The target is a bacterial Ig domain-containing protein from Photobacterium.

Target sequence: MKKSILGIMLGVAAFSGTAMADLKLDVTPQKNGAWVIVEKAGMPQEGVQVSLHGQSYTTAENGRVFVYSTGEAARSVTIKATDNEGNSTSTKAFIPSNRS

Starting binder: SYNEVMARKFRKWLKDNGYDTSELDDEKFVNLVKGFRMAIENGDLGVSPDASEDAIFAAMAPAYKEFLAQS

Predicted structure:
């Protein structure tokens, strides 16, 4: 094993540090559901699968999607996001009733 | 932002009133408060949106407690 092989291995180590950013969900509840914005490292994420009540939605180019939830009472729901790299996160949101 | 300020105030109010706030980071807490405010505007939590800040937080606290119990 000579210097050129060691140099290659040192160069590979320079890739560390940026692939680990988590998905971040910004949720804005409405009477019929919620606006969800998905970001990673401050960048909007297109093509992220966002689910609520067993229904799946896909974020647009600006990282946004509206997810639907209706109910007689104000309630807690769980919103989950999964990208095409297998990263996932979830958050709870409080959705107002549809009755007023 | 207004929702971030309100969320920090509500977290402090909860701590001062003996609630556990350790399960939610700031981002999740802001998202929760957005929902509570929308619910109050919709008439769901039995408090006027024009009530004092303390009255509003007191009305949000039972919903927060129920939310934690489901966690």
């Amino acid at each position: 094993m000579k210097k050129s092989i060691l140099g290659i291995m040192l160069g590979v180590a320079a890739f560390s540090g940026t692939a680990m950013a988590d998905l971040k969900l910004d949720v804005t509840p409405q009477k019929n559901g919620a606006w969800v914005i998905v970001e990673k490292a401050g960048m909007p994420q297109e093509g992220v699968q966002v689910s609520l009540h067993g229904q799946s939605y896909t974020t647009a180019e600006n990282g946004r999607v509206f997810v639907y939830s209706t109910g007689e009472a104000a309630r807690s729901v769980t919103i989950k996001a999964t990208d095409n790299e297998g990263n996932s996160t979830s958050t709870k949101a409080f959705i107002p009733s549809n009755r007023s | 932002s207004y929702n971030e300020v309100m969320a920090r105030k509500f977290r402090k109010w909860l701590k001062d009133n003996g609630y556990d706030t350790s399960e939610l980071d700031d981002e999740k807490f802001v998202n929760l408060v957005k929902g509570f405010r929308m619910a109050i505007e919709n008439g769901d939590l039995g408090v006027s949106p024009d009530a004092s800040e303390d009255a509003i937080f007191a009305a949000m606290a039972p919903a927060y407690k129920e939310f934690l119990a489901q966690s």

All structures here are computed, and every verdict on binding is a prediction drawn from a modeled interface, not a measurement.

True or false: A39L is predicted to cost the binder some of its binding. True, and the loss is large. In the starting design, A39 on the binder's second helix rests against target F94 and P96. With leucine, no reliable bound arrangement emerges, which suggests that the space fits a methyl group but little more. The starting design remains the incumbent.

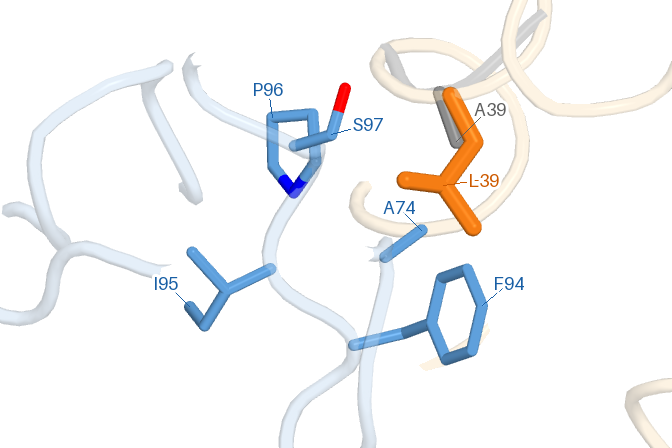
A39L is overlaid on the earlier pose near target F94 and P96, with the old side chain gray, the new one orange and target residues blue. Here and below, any dashes link polar atoms that lie close in one sampled model; only those that persist from model to model count as bonds in the text.

Which word fits the K28E candidate's predicted binding, stronger or weaker? Neither; it is about equal. Lysine and glutamate at this second-helix position both only graze target S90 and T91, probably too lightly for the charge reversal to matter. Binder N42 stops packing against target K31 at no evident cost. The edit is not kept.

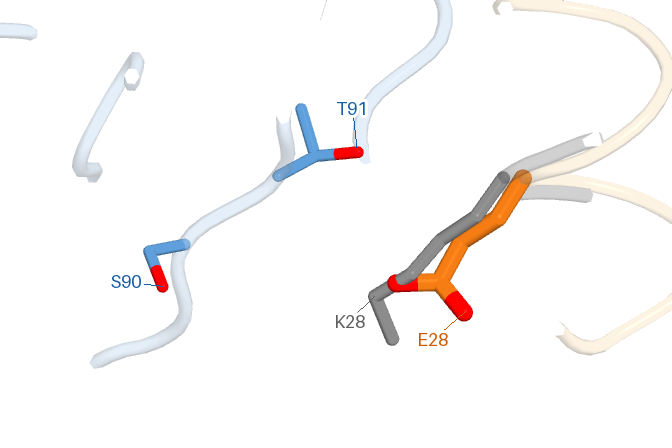
K28E is shown beside target S90 and T91.

Does N42S improve modeled recognition of the target? No, recognition worsens. N42, late in the second helix, hydrogen-bonds to target K31 and S97 and lies against K31 and P96. The serine candidate cannot be placed on the target with confidence. Asparagine's reach and its amide, which both donates and accepts hydrogen bonds, may be needed here, and it stays.

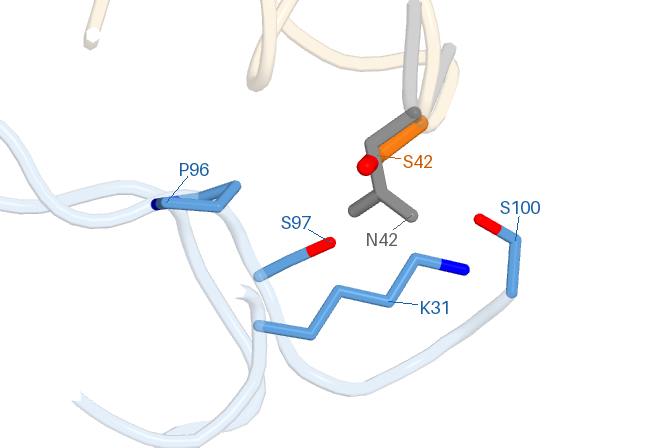
N42S is shown with target K31, P96 and S97.

Will the target be bound less tightly in the model after F67H? No, more tightly. On the binder's third helix, F67 packs against target S76 and K92. Histidine keeps the K92 contact and hydrogen-bonds to S76. Elsewhere, binder N31 gains a hydrogen bond to target T91, while binder N42 loses its packing against target K31. A slimmer side chain may fit this polar patch more easily than a phenyl ring. This candidate becomes the incumbent.

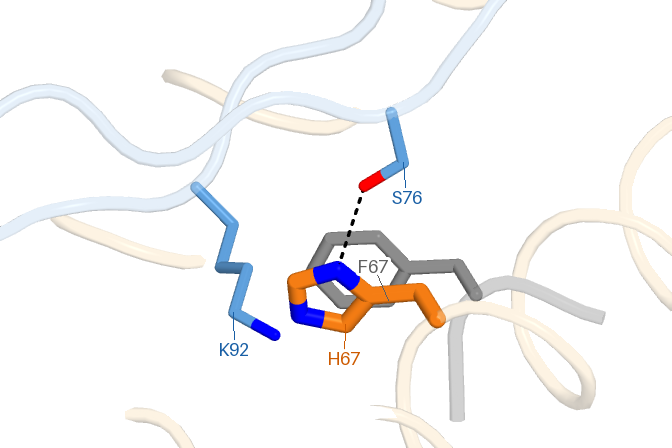
F67H is shown next to target S76 and K92.

True or false: Q70G is expected to give up some binding. False; predicted binding is about the same. Q70, near the binder's C-terminus, makes a backbone hydrogen bond with target K92, whereas glycine has no lasting contact. That peripheral bond apparently adds little. The incumbent is unchanged.

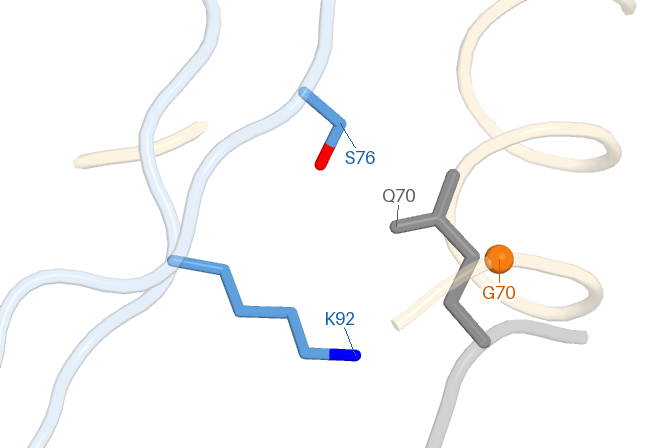
Q70G is shown near target S76 and K92.

Is the H67E candidate's computed binding stronger or weaker? Neither; the two are roughly level. Glutamate preserves the hydrogen bond to target S76 and packs against that serine instead of K92. It forms no salt bridge with the lysine, so the added charge seems to bring no advantage. Histidine stays for now.

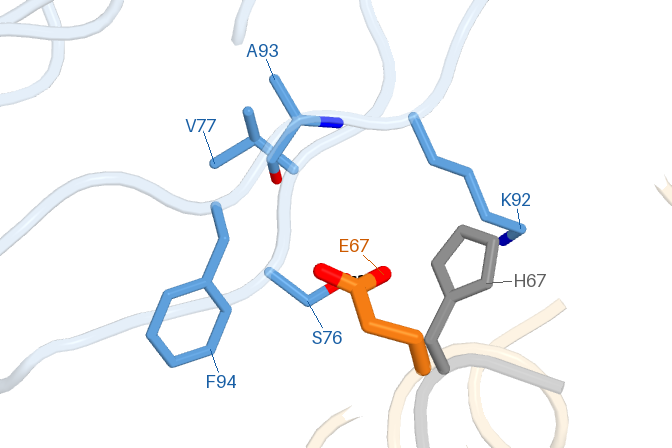
H67E is shown among target S76, K92, A93 and F94.

Does G35I confer better predicted recognition? No, recognition becomes far worse. G35, in the middle of the second helix, just brushes target P29 and F94, and isoleucine leaves the model without a credible complex. The light contact probably marks a place where the helix passes too close to the target to admit a branched side chain. Glycine is retained.

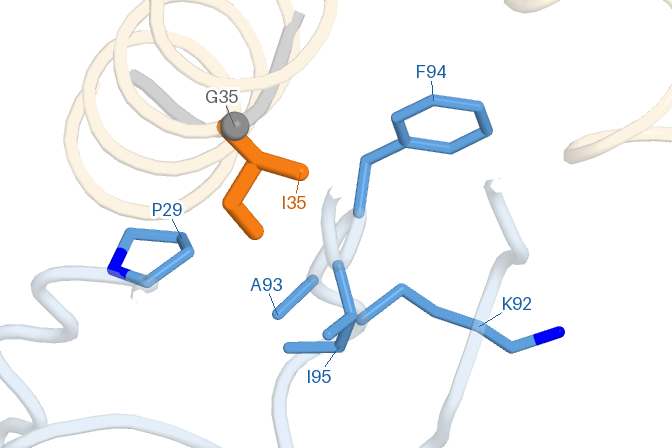
G35I is overlaid on the earlier pose near target P29 and F94.

Is the target expected to be bound less tightly after M38I? No, more tightly. In the incumbent, M38 on the second helix makes only glancing contact with target P29 and P96. Isoleucine packs against both, and its compact, branched hydrocarbon plausibly suits the nonpolar proline rings. The gain comes even though binder N42 loses its hydrogen bond to target K31. The incumbent now carries M38I/F67H.

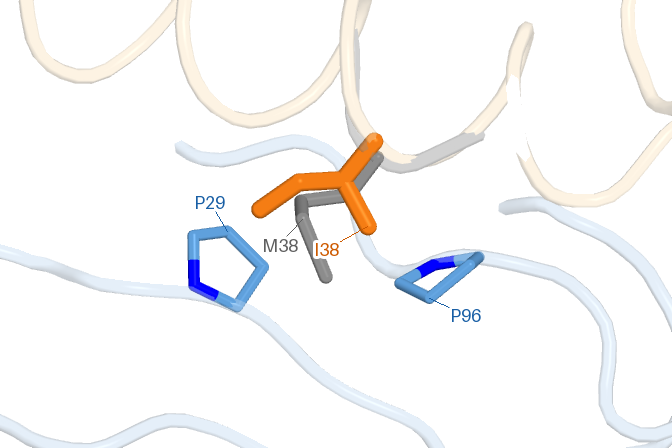
M38I is shown against target P29 and P96.

True or false: N42K would lose some binding in the model. True, predicted binding falls. Asparagine packs against target P96 and hydrogen-bonds to both the backbone and side chain of S97. Lysine lies along P96 and S97 and reaches the backbone of target R99, but gives up both S97 bonds. As with serine, the likely lesson is that asparagine's particular geometry is hard to replace. The edit is dropped.

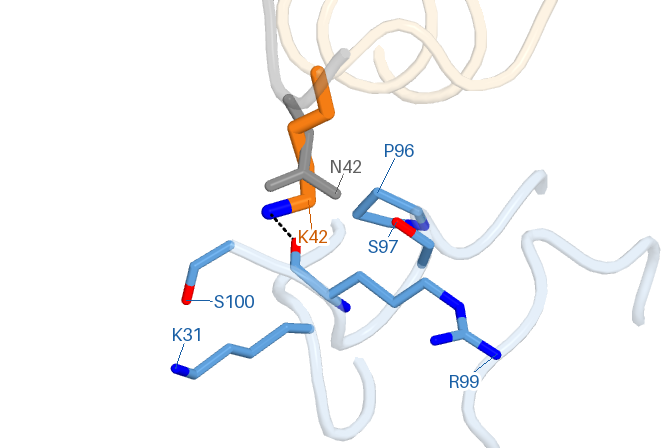
N42K is shown with target P96, S97 and R99.

With isoleucine now at binder position 38, is a G35I candidate's predicted binding stronger or weaker? Much weaker. Glycine still only skims target P29 and F94, and the edit again yields no dependable pose. The change one helical turn away has apparently opened no room, so G35 stays.

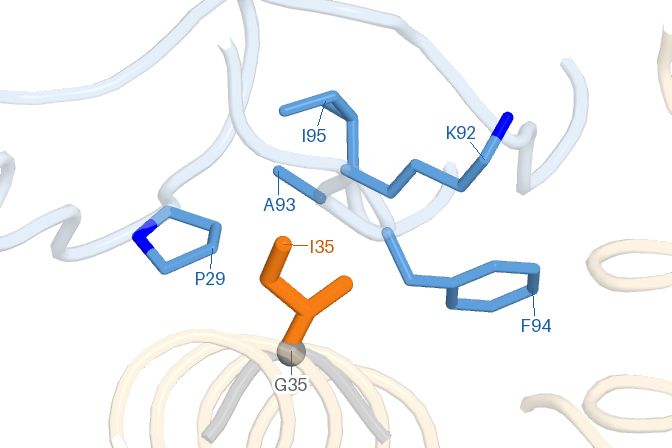
G35I is superimposed on the incumbent's pose beside target P29 and F94.

Does I38D improve computed recognition of the target? No, it declines. Aspartate abandons isoleucine's packing against target P29 and P96, probably because a short, charged group is poorly suited to proline rings. The binder also shifts. Its L32, N42 and L68 gain contacts with target F94, K31 and K92, respectively, but its E27 loses hold of target K24 and L25, and its N31 no longer bonds to L25. Isoleucine is kept.

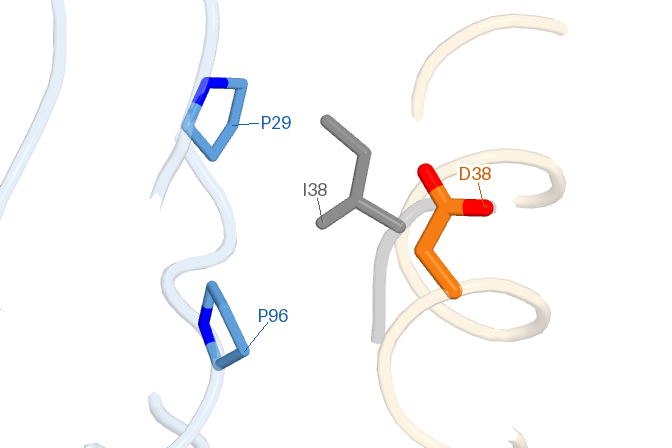
I38D is shown near target P29 and P96.

Will H67M leave the target less tightly bound in the prediction? No, far more tightly. In the current incumbent, H67 packs against target S76, K92 and A93 and hydrogen-bonds to the A93 backbone. Methionine keeps only the S76 and K92 packing, and binder L32 also loses contact with A93. These contacts do not explain the gain, though a flexible, nonpolar chain may settle along the lysine's hydrocarbon stem better than the other residues tried. The incumbent becomes M38I/F67M relative to the start.

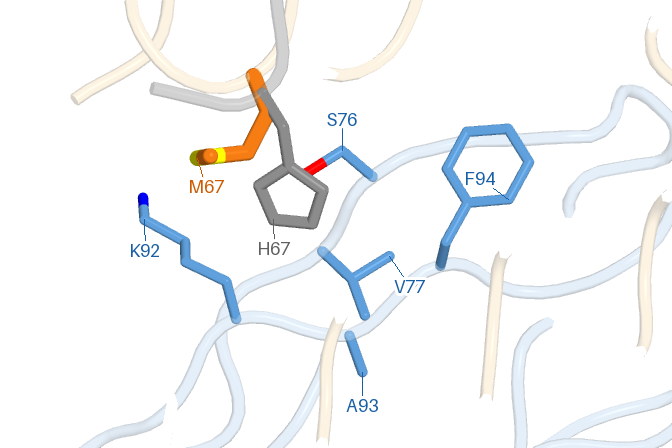
H67M is shown among target S76, K92 and A93.

True or false: L45H carries a predicted cost in binding. True, binding is weaker. L45, in the loop after the second helix, packs against target F94. Histidine does too, and binder K28 even gains a hydrogen bond to the backbone of target S90. The contacts alone do not account for the loss, but a polar ring may cover phenylalanine less favorably than leucine does. Leucine remains.

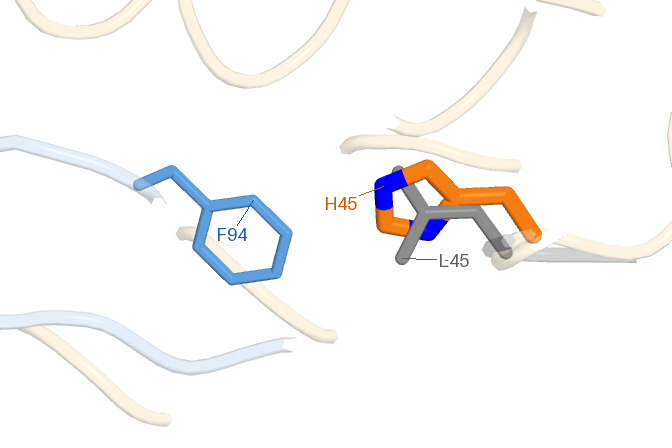
L45H is shown beside target F94.

Stronger or weaker: which describes the N31Q candidate's modeled binding? Weaker. Binder N31, on the second helix, hydrogen-bonds to the backbone of target L25 and V27 and to T91, and also packs against V27. Glutamine keeps the V27 backbone bond and engages D26, but loses L25 and T91, while binder A39 slips off target P96. One extra methylene seems to put the amide out of register with the target's strands. The incumbent stands.

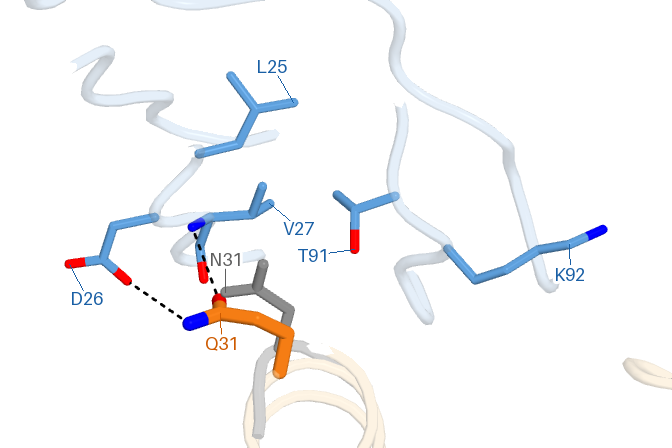
N31Q is shown with target L25, D26, V27 and T91.

Does K34E give better predicted recognition? No, recognition suffers. From the second helix, K34 forms a salt bridge with target D26 and hydrogen-bonds to T28 and the V27 backbone. Glutamate makes none of these and only grazes target V27, T28 and P29. A negative charge near D26 is probably repelled where lysine was attracted. The edit is not carried forward.

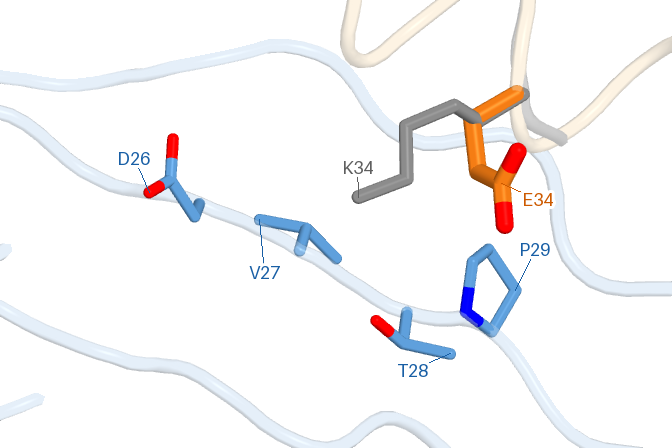
K34E is shown near target D26, V27 and T28.

Does the model bind the target less tightly after D44E? Yes, much less tightly. D44, in the loop following the second helix, packs against target A74 and S97 and hydrogen-bonds to the backbone and side chain of S97. Glutamate keeps the S97 contacts but loses A74. Binder A39 and N42 also part from target P96, and N42 loses its bond to the S97 backbone. With the charge unchanged, the extra length is the likely disturbance. Aspartate stays.

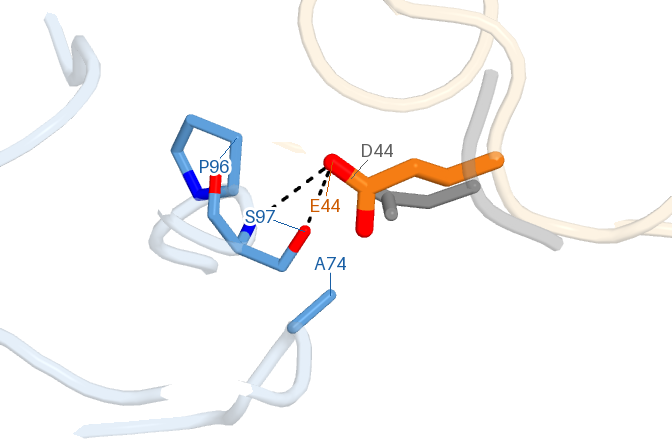
D44E is shown with target A74, P96 and S97.

True or false: D44S is predicted to sacrifice binding. True, and by a wide margin. Serine still touches target S97 and bonds to its backbone, but loses the side-chain bond and the A74 packing. Binder N42 loses its P96 packing and its own bond to the S97 side chain. Since both longer and shorter replacements fare badly, aspartate's exact shape seems to hold this cluster together. The incumbent is retained.

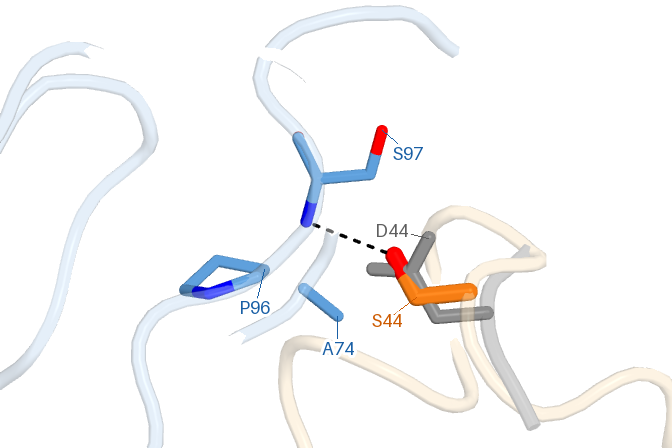
D44S is shown beside target A74, P96 and S97.

The best design overall is M38I/F67M, with a confidently modeled interface and far better predicted binding than the start.

Final binder: SYNEVMARKFRKWLKDNGYDTSELDDEKFVNLVKGFRIAIENGDLGVSPDASEDAIFAAMAPAYKEMLAQS

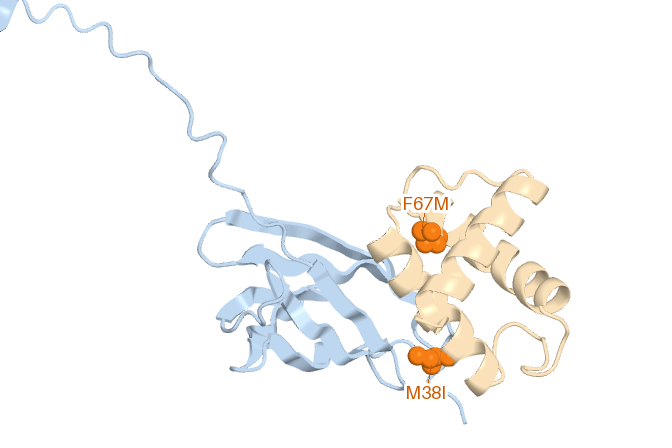
The whole final complex is shown with the target pale blue, the binder pale orange and the side chains that differ from the start as orange spheres.

What does this target want from a binder? The predictions favor a nonpolar center flanked by closely fitted polar groups. Binder F36, A39, L45 and A63 cover target F94, while I38 packs against target P29 and P96. Position 39 does best small and position 35 as glycine. At binder position 67, against target S76 and K92, flexible methionine beats phenylalanine, histidine and glutamate.

On one flank, binder E27, N31 and K34 engage the target strand from K24 to T28, with asparagine favored for backbone hydrogen bonds and a positive charge for D26. On the other, binder N42 and D44 clasp target S97, and each does better than the longer and shorter replacements tried.

The predictions argue against bulk at binder positions 35 and 39, negative charge at 34 or 38, histidine at 45, and resized side chains at 31, 42 and 44. Positions 28 and 70 appear more forgiving, each on the evidence of a single edit.